# A nanobody against an archaeal AsnC/Lrp ligand-binding domain protein

Target, an archaeal transcription regulator AsnC/Lrp ligand binding domain-containing protein: MHETFVLINCDLGKEEQIVKSLQEIEYVKEVQATHGVYDVVAKLETKTEKELTDIVRQKILGLGPVHSVLTLFAQ

Starting binder, a nanobody (VHH) of 117 residues: EVQLVESGGGLVQPGGSLTLSCAASGFTDPISLMAWYRQAPGKKRELVAYILDGGITYYMKSVKGRFTISRDNAKNSVYLQMNSLRAEDTAVYYCAAATPGADELYWGQGTLVTVSS

Co-folded model of the target and the binder:
Amino acid sequence: MHETFVLINCDLGKEEQIVKSLQEIEYVKEVQATHGVYDVVAKLETKTEKELTDIVRQKILGLGPVHSVLTLFAQ
Amino acid sequence: EVQLVESGGGLVQPGGSLTLSCAASGFTDPISLMAWYRQAPGKKRELVAYILDGGITYYMKSVKGRFTISRDNAKNSVYLQMNSLRAEDTAVYYCAAATPGADELYWGQGTLVTVSS
Repeated sequence: MHETFVLINCDLGKEEQIVKSLQEIEYVKEVQATHGVYDVVAKLETKTEKELTDIVRQKILGLGPVHSVLTLFAQ
Repeated sequence: EVQLVESGGGLVQPGGSLTLSCAASGFTDPISLMAWYRQAPGKKRELVAYILDGGITYYMKSVKGRFTISRDNAKNSVYLQMNSLRAEDTAVYYCAAATPGADELYWGQGTLVTVSS
């Protein structure tokens, strides 16, 4: 299993909407609004890096309010 | 030019303590995230801890309760207090940083920590 953190910037005031949307994604294990330079932090656990890349590209960046994602590979 | 310079590594006995420091220079934007990674011989680099500009922290499970990450924004520095060190903590420790909106990390050159009897 690969543990990864994604740090997300989104539209002002949309943090809770992003948190709720991310909680519906199967591989997202933890998510919280951070209310700082980054707006939301999520922890993902995937079997492969390809699964992670697909989730970020297709399910996170595809959310309308999301502006950017920084990925921290933990392992 | 951006630089991250780690220091404080060395040889320590099991159960001992070390403080790692990383000084960042050359950044024109605020540093939104600072982190410590480590790489043991023959293993992939792994995230040890991070700290955000607002003070939110993360620790990998094996170091939680033993390591403390902190930052001094005035000095653009991050620290890792390592207590109760174990042989499995032996690794090269790398400082990493990101700026707002970046999609990749800046990296230091690493400092070696050896935990051995």

Numbering is sequential along each chain and follows no antibody scheme. The site was a largely hydrophobic strand surface on the target, including Phe5, Leu7, Val41 and Leu70, bordered by a loop from Thr34 to Tyr38 and a tail from Leu72 to Gln75. The binder's CDR1 and CDR2 loops covered the strands and the target loop, CDR3 reached target Val37, Leu70 and Leu72, and framework residues hydrogen-bonded to the tail. All structures and outcomes here were computed, and none was tested experimentally.

Each trial was made from, and compared with, the best design up to that point, called the reference.

## CDR1 and CDR2 at the target's Thr34 to Tyr38 loop

Trial 1 changed binder glycine 54 to asparagine, at a CDR2 position with no lasting target contact. Predicted engagement intensified, and the variant became the reference. Asn54 hydrogen-bonded to the backbone of target Thr34, so its amide probably supplied an anchor that glycine, lacking a side chain, could not.

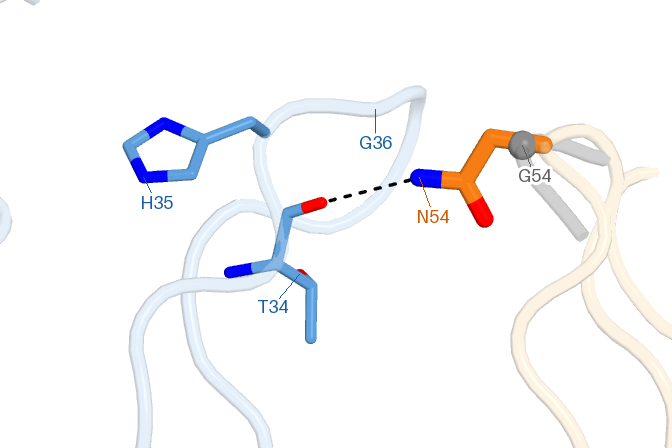
Glycine 54 to asparagine near target Thr34, His35 and Gly36, with the old side chain in gray, the new one in orange and target residues in blue. The close-ups each come from a single predicted structure, whose polar contacts are dashed; some don't hold up in repeat predictions, and the text doesn't count them.

Trial 2 changed serine 32 to aspartate in CDR1. The serine lay against target Val37 and Tyr38 and hydrogen-bonded to the latter. The binder ended up far weaker in the prediction. Asp32 still touched both residues, but the hydrogen bond disappeared and binder Pro100 left target Val37. A charged group was probably a poor fit for this mostly nonpolar spot.

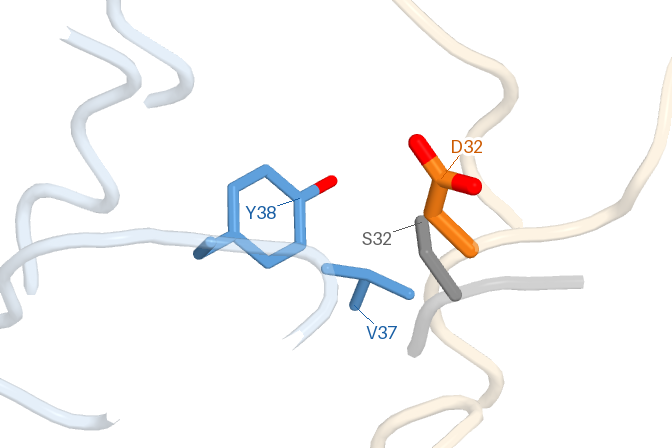
Serine 32 to aspartate, with target Val37 and Tyr38.

Trial 3 evaluated aspartate 53 to glutamate, at a CDR2 position resting on target Val37. The result was a tighter predicted binder, which became the reference. Glu53 kept that packing and added a hydrogen bond to the Val37 backbone. With the charge unchanged, extra reach was the likely advantage.

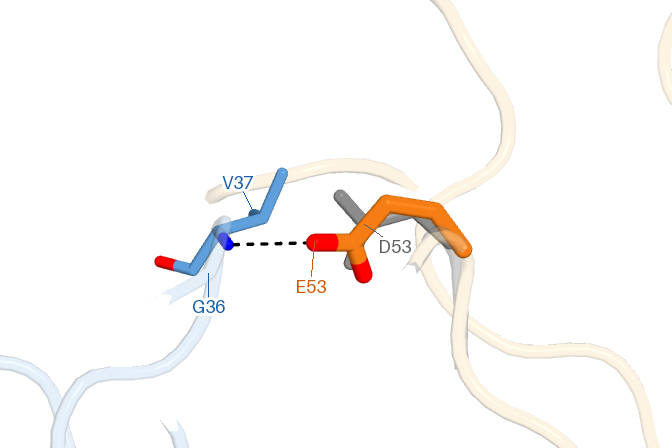
Aspartate 53 to glutamate, with target Gly36 and Val37.

Trial 4 changed binder serine 32 to isoleucine, again replacing the hydroxyl beside target Val37 and Tyr38. This variant was modelled as binding much more loosely. Ile32 touched both residues without the hydrogen bond, and binder Leu52 lost contact with target Tyr38. Hydrophobic bulk apparently could not stand in for a small polar group.

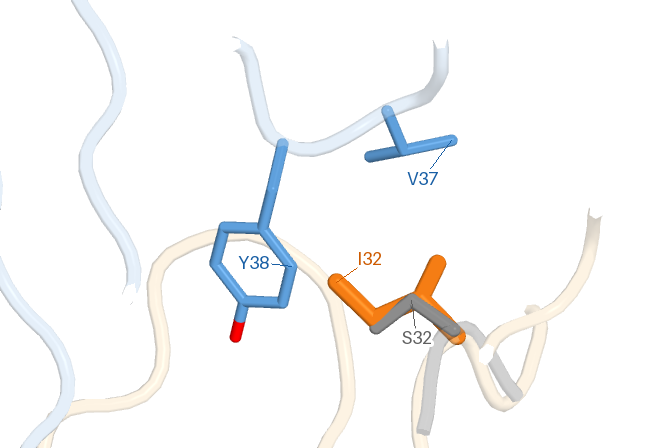
Serine 32 to isoleucine, with target Val37 and Tyr38.

## The hydrophobic face and its CDR3 edge

Trial 5 combined alanine 102 to valine with glutamate 104 to methionine. Both original CDR3 residues only grazed target Leu70. Predicted binding was about indistinguishable from the reference, and neither substitution was kept. The new side chains also just grazed Leu70, so their added hydrophobic surface probably went unused.

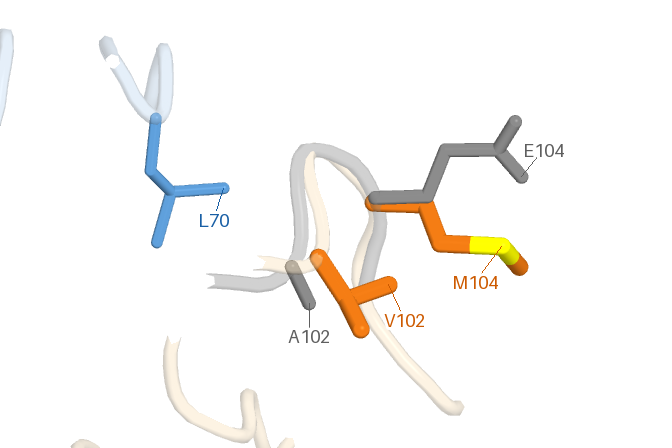
Alanine 102 to valine and glutamate 104 to methionine, with target Leu70.

Trial 6 paired leucine 52 to tyrosine in CDR2 with glutamate 104 to tyrosine in CDR3. The leucine sat against target Leu7 and Tyr38, while the glutamate skimmed target Leu70. The binder was now expected to bind far less readily. It could not be placed reliably, leaving no contacts to interpret. Crowding by a ring at position 52 was plausible, but the substitutions were not tested separately.

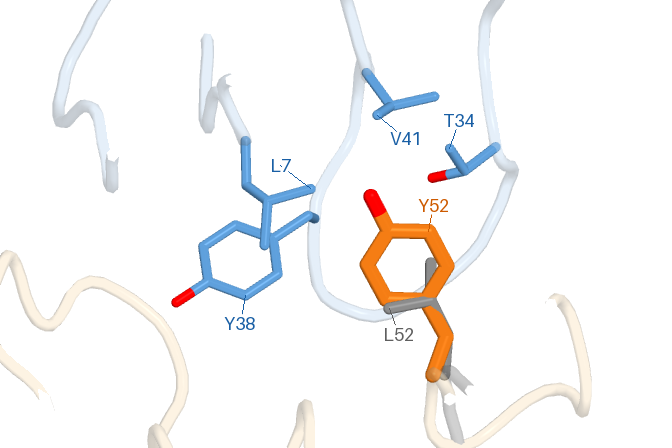
Leucine 52 to tyrosine, with target Leu7, Thr34, Tyr38 and Val41.

Trial 7 changed leucine 33 to glycine, removing a CDR1 side chain that bridged target Leu7 and Leu72. Predicted engagement faded sharply. Gly33 held no stable contact. The substitution probably left a gap in the hydrophobic packing and may also have loosened CDR1.

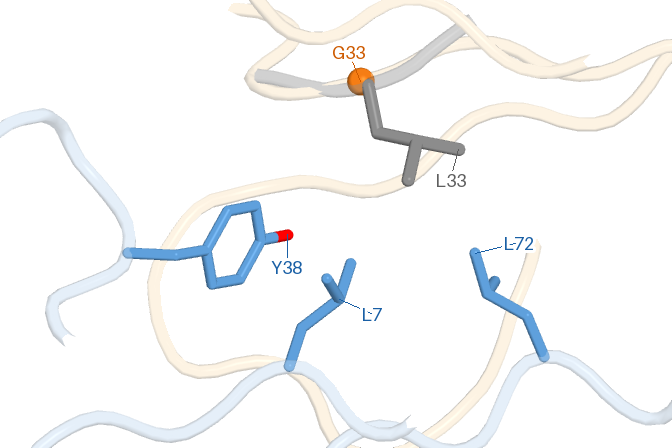
Leucine 33 to glycine, with target Leu7, Tyr38 and Leu72.

Trial 8 combined tyrosine 50 to arginine in CDR2 with aspartate 103 to isoleucine in CDR3. The tyrosine covered target Phe5 and Leu72, and the aspartate brushed target Val69 and Leu70. The computation gave a much weaker binder, with no dependable binding arrangement. Burying a charge against the hydrophobic face was a likely cause, although a role for the isoleucine could not be excluded.

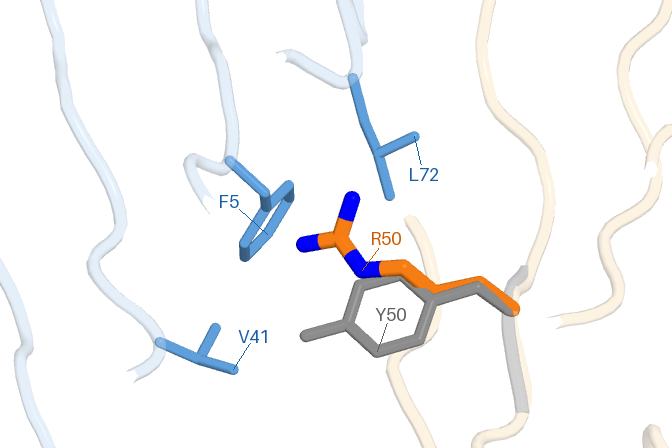
Tyrosine 50 to arginine, laid onto the earlier design's pose, with target Phe5, Val41 and Leu72.

Trial 9 evaluated serine 32 to phenylalanine, at the CDR1 contact with target Val37 and Tyr38. The result was a far looser predicted binder whose position on the target was uncertain. The ring may have been too large, and like aspartate and isoleucine it lacked the serine's hydroxyl.

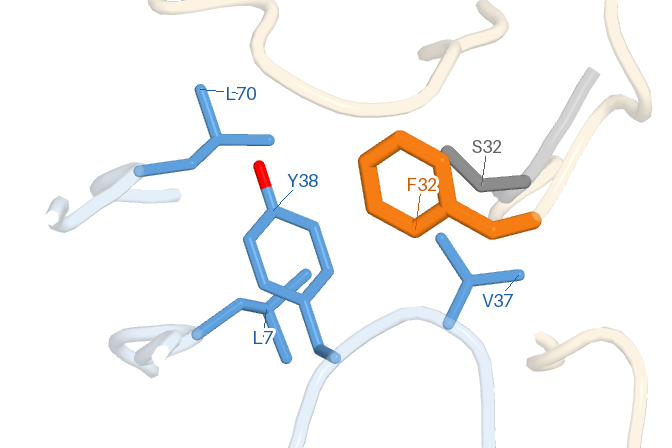
Serine 32 to phenylalanine, with target Leu7, Val37, Tyr38 and Leu70.

Trial 10 changed binder aspartate 103 to tryptophan, where the aspartate had only brushed target Val69 and Leu70. The variant was modelled as binding more loosely. Trp103 lay against target Leu61, Ser68 and Val69, and these added contacts did not explain the decline. The trial 3 design remained the reference.

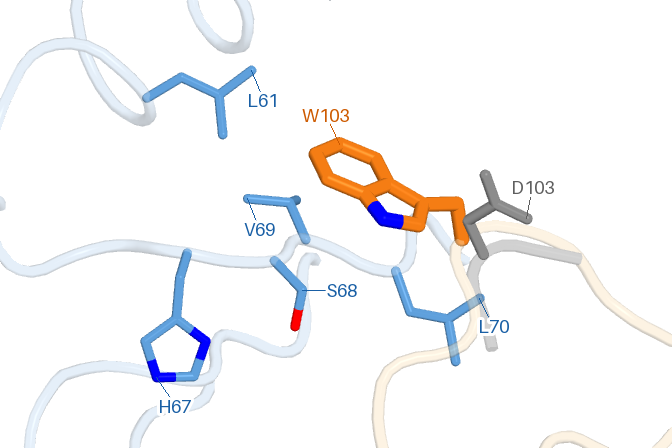
Aspartate 103 to tryptophan, with target Leu61, His67, Ser68, Val69 and Leu70.

## CDR2 across the target's strands

Trial 11 combined tyrosine 50 to tryptophan with tyrosine 58 to glycine, both in CDR2. Both tyrosines touched target Phe5, and Tyr50 also met target Leu72. Predicted binding was tighter, and both substitutions were carried into the new reference. Trp50 kept those partners and reached target Val41, while Gly58 made no persistent contact.

Contacts shifted elsewhere too. Binder Tyr37 moved its hydrogen bond from the backbone of target Phe73 to that of Leu72, and binder Lys44 gained a salt bridge with target Glu49 and contact with Gln75. Binder Leu33 left target Leu72, and binder Leu47 lost its backbone hydrogen bond with target Ala74. The framework may have settled more favorably along the tail, but this trial alone could credit neither substitution.

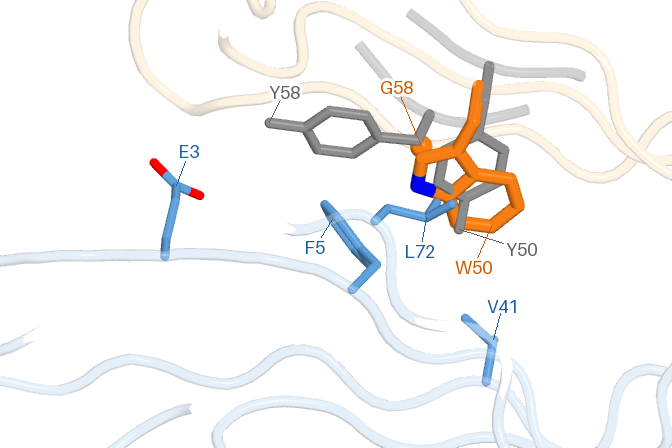
Tyrosine 50 to tryptophan and tyrosine 58 to glycine, with target Glu3, Phe5, Val41 and Leu72.

Trial 12 changed isoleucine 56 to valine, shortening a CDR2 side chain that rested on target Thr34. The binder was expected to bind about as before, and the reference stood. Val56 only skimmed target Gln32 and Thr34, while binder Asn54 gained a hydrogen bond to the backbone of target His35. These effects may have offset each other.

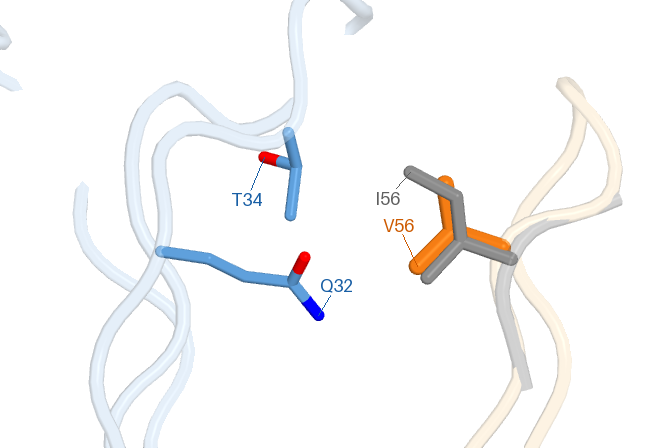
Isoleucine 56 to valine, with target Gln32 and Thr34.

Trial 13 changed binder leucine 52 to aspartate. In this reference the leucine nestled among target Leu7, Thr34 and Tyr38. Predicted engagement fell steeply. Asp52 retained only a glancing contact with Thr34, and binder Asn54 lost its hydrogen bond there. Binder Leu33 gained contact with target Leu72, Trp50 reached target Leu7, and Lys61 moved away from the like-charged target Lys43, but none of this compensated. A short, charged side chain probably could not fill the leucine's hydrophobic space.

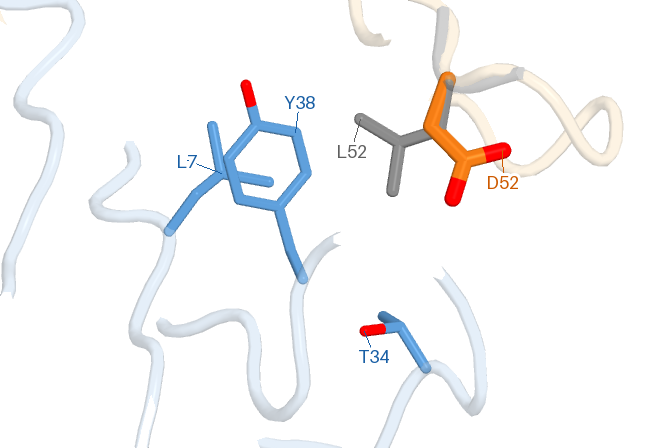
Leucine 52 to aspartate, with target Leu7, Thr34 and Tyr38.

## The rim and the target's Phe5 and Leu72 patch

Trial 14 changed aspartate 103 to glutamate, where CDR3 lightly touched target Leu70. The binder ended up about level with the reference in the prediction and was not adopted. Glu103 made the same marginal contact, so the extra length apparently found no partner.

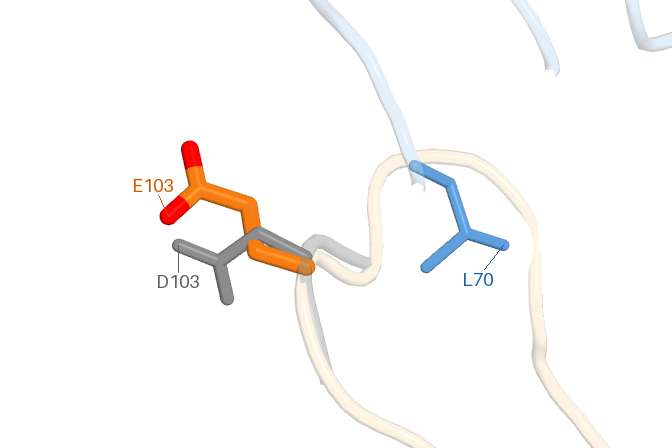
Aspartate 103 to glutamate, with target Leu70.

Trial 15 evaluated binder isoleucine 56 to leucine together with aspartate 103 to asparagine. The isoleucine leaned on target Thr34 and the aspartate grazed target Leu70. The result was predicted to be about as tight as the reference, which stayed. Leu56 contacted target Gln32 as well as Thr34, and Asn103 still grazed Leu70. Neither the branching at 56 nor the charge at 103 seemed important.

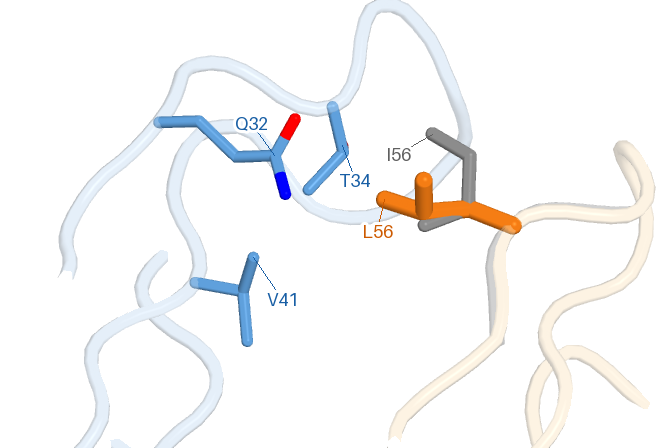
Isoleucine 56 to leucine, with target Gln32, Thr34 and Val41.

Trial 16 changed binder tryptophan 50 to isoleucine, removing the ring that spanned target Phe5, Val41 and Leu72. The variant was modelled as binding much like the reference and was not kept. Ile50 touched only Phe5. Binder Tyr37 regained its hydrogen bond to the backbone of target Phe73, the backbone of binder Tyr59 bonded to target Lys43, and binder Lys61 moved away from that lysine. These adjustments may have balanced the lost packing.

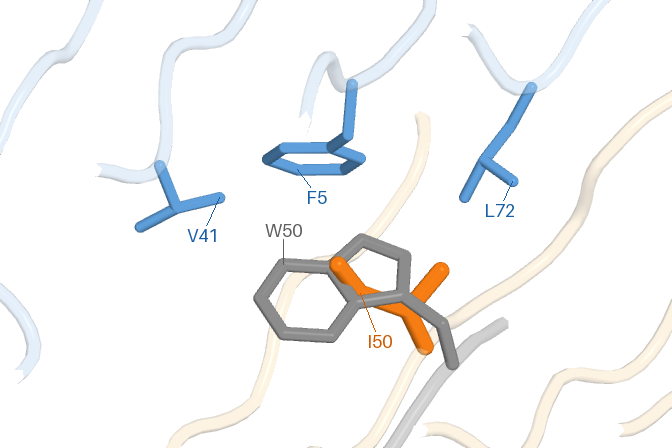
Tryptophan 50 to isoleucine, with target Phe5, Val41 and Leu72.

Trial 17 changed glutamate 104 to proline, at a CDR3 position that scarcely reached target Leu70. Computed binding was hard to distinguish from the reference, and glutamate stayed. Pro104 had no sustained contact, while binder Leu33 regained target Leu72. The position appeared to contribute little and to tolerate a constrained backbone.

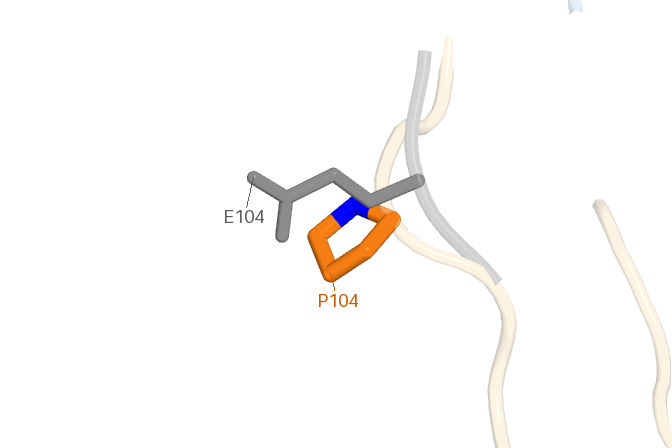
Glutamate 104 to proline, with no target residue close enough to be drawn.

Trial 18 changed binder tryptophan 50 to tyrosine, restoring the starting residue where the tryptophan touched target Phe5, Val41 and Leu72. The binder was expected to bind about as before, so tryptophan stayed. Tyr50 met Phe5 and Leu72 but not Val41, and binder Leu33 again reached target Leu72. This variant differed from the trial 3 design only by Gly58, which suggested that removing Tyr58 drove much of the gain in trial 11, perhaps by giving the framework room to settle.

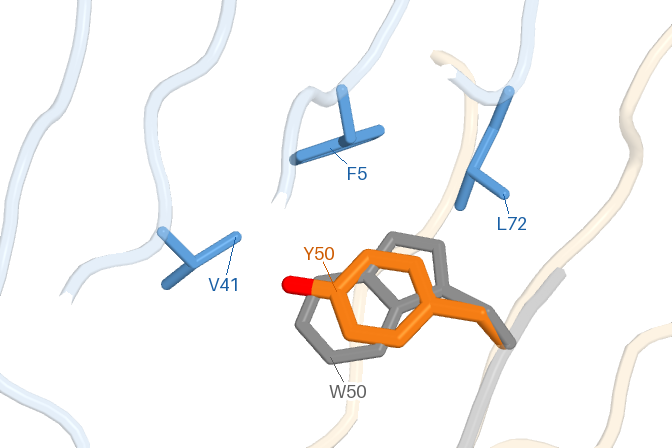
Tryptophan 50 to tyrosine, with target Phe5, Val41 and Leu72.

Trial 19 changed leucine 105 to valine, shortening a CDR3 side chain that lay on target Leu72. Predicted engagement remained about steady, and the reference was retained. Val105 made no lasting contact. The loss probably mattered little because other binder residues also covered Leu72.

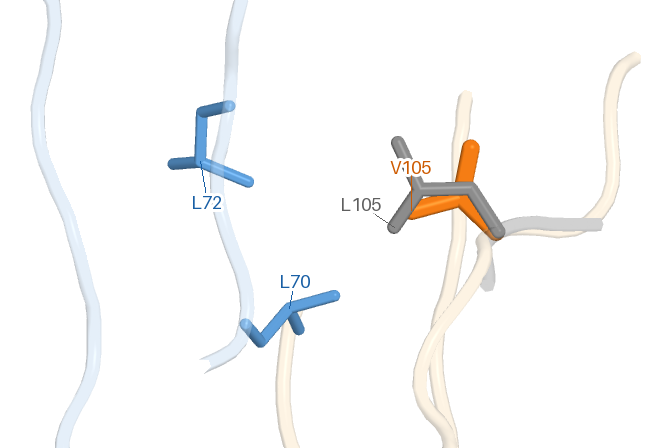
Leucine 105 to valine, with target Leu70 and Leu72.

## The whole interface

The best design came from trial 11 and was predicted to bind far better than the start. It carried glycine 54 to asparagine, aspartate 53 to glutamate, tyrosine 50 to tryptophan and tyrosine 58 to glycine.

Final binder: EVQLVESGGGLVQPGGSLTLSCAASGFTDPISLMAWYRQAPGKKRELVAWILENGITGYMKSVKGRFTISRDNAKNSVYLQMNSLRAEDTAVYYCAAATPGADELYWGQGTLVTVSS

Its interface was modelled with confidence and extended well into the framework. Binder Tyr37, Lys44, Arg45, Leu47 and Trp107 held the target's tail, and binder Met60 lay against target Glu3 and Phe5. Binder Lys44 and Lys61 formed salt bridges with target Glu49 and Glu45, respectively, although Lys61 remained close to target Lys43. None of these framework positions was varied.

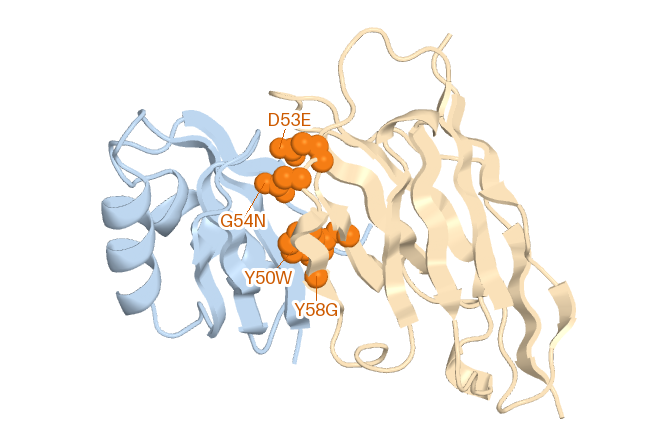
The final complex, with the target in pale blue, the binder in pale orange and side chains that differ from the start as orange spheres.

Overall, the predictions favored hydrophobic cover of the target's strands, edged by hydrogen bonds to its loop. On the binder, that meant leucines at 33 and 52 over target Leu7, and an uncharged, largely hydrophobic residue at 50 over target Phe5. Tryptophan, tyrosine and isoleucine served about equally there alongside Gly58. At the target loop, the predictions favored the small hydroxyl of binder Ser32 for target Tyr38, with Glu53 and Asn54 reaching the target backbone.

Binder position 56 accepted similar aliphatic residues, and 102 to 105 tolerated several substitutions without gain. The predictions argued against charge or bulk at 32, glycine at 33, aspartate at 52 and tryptophan at 103. Arginine at 50 and tyrosine at 52 also looked unfavorable, though each was seen only alongside another substitution.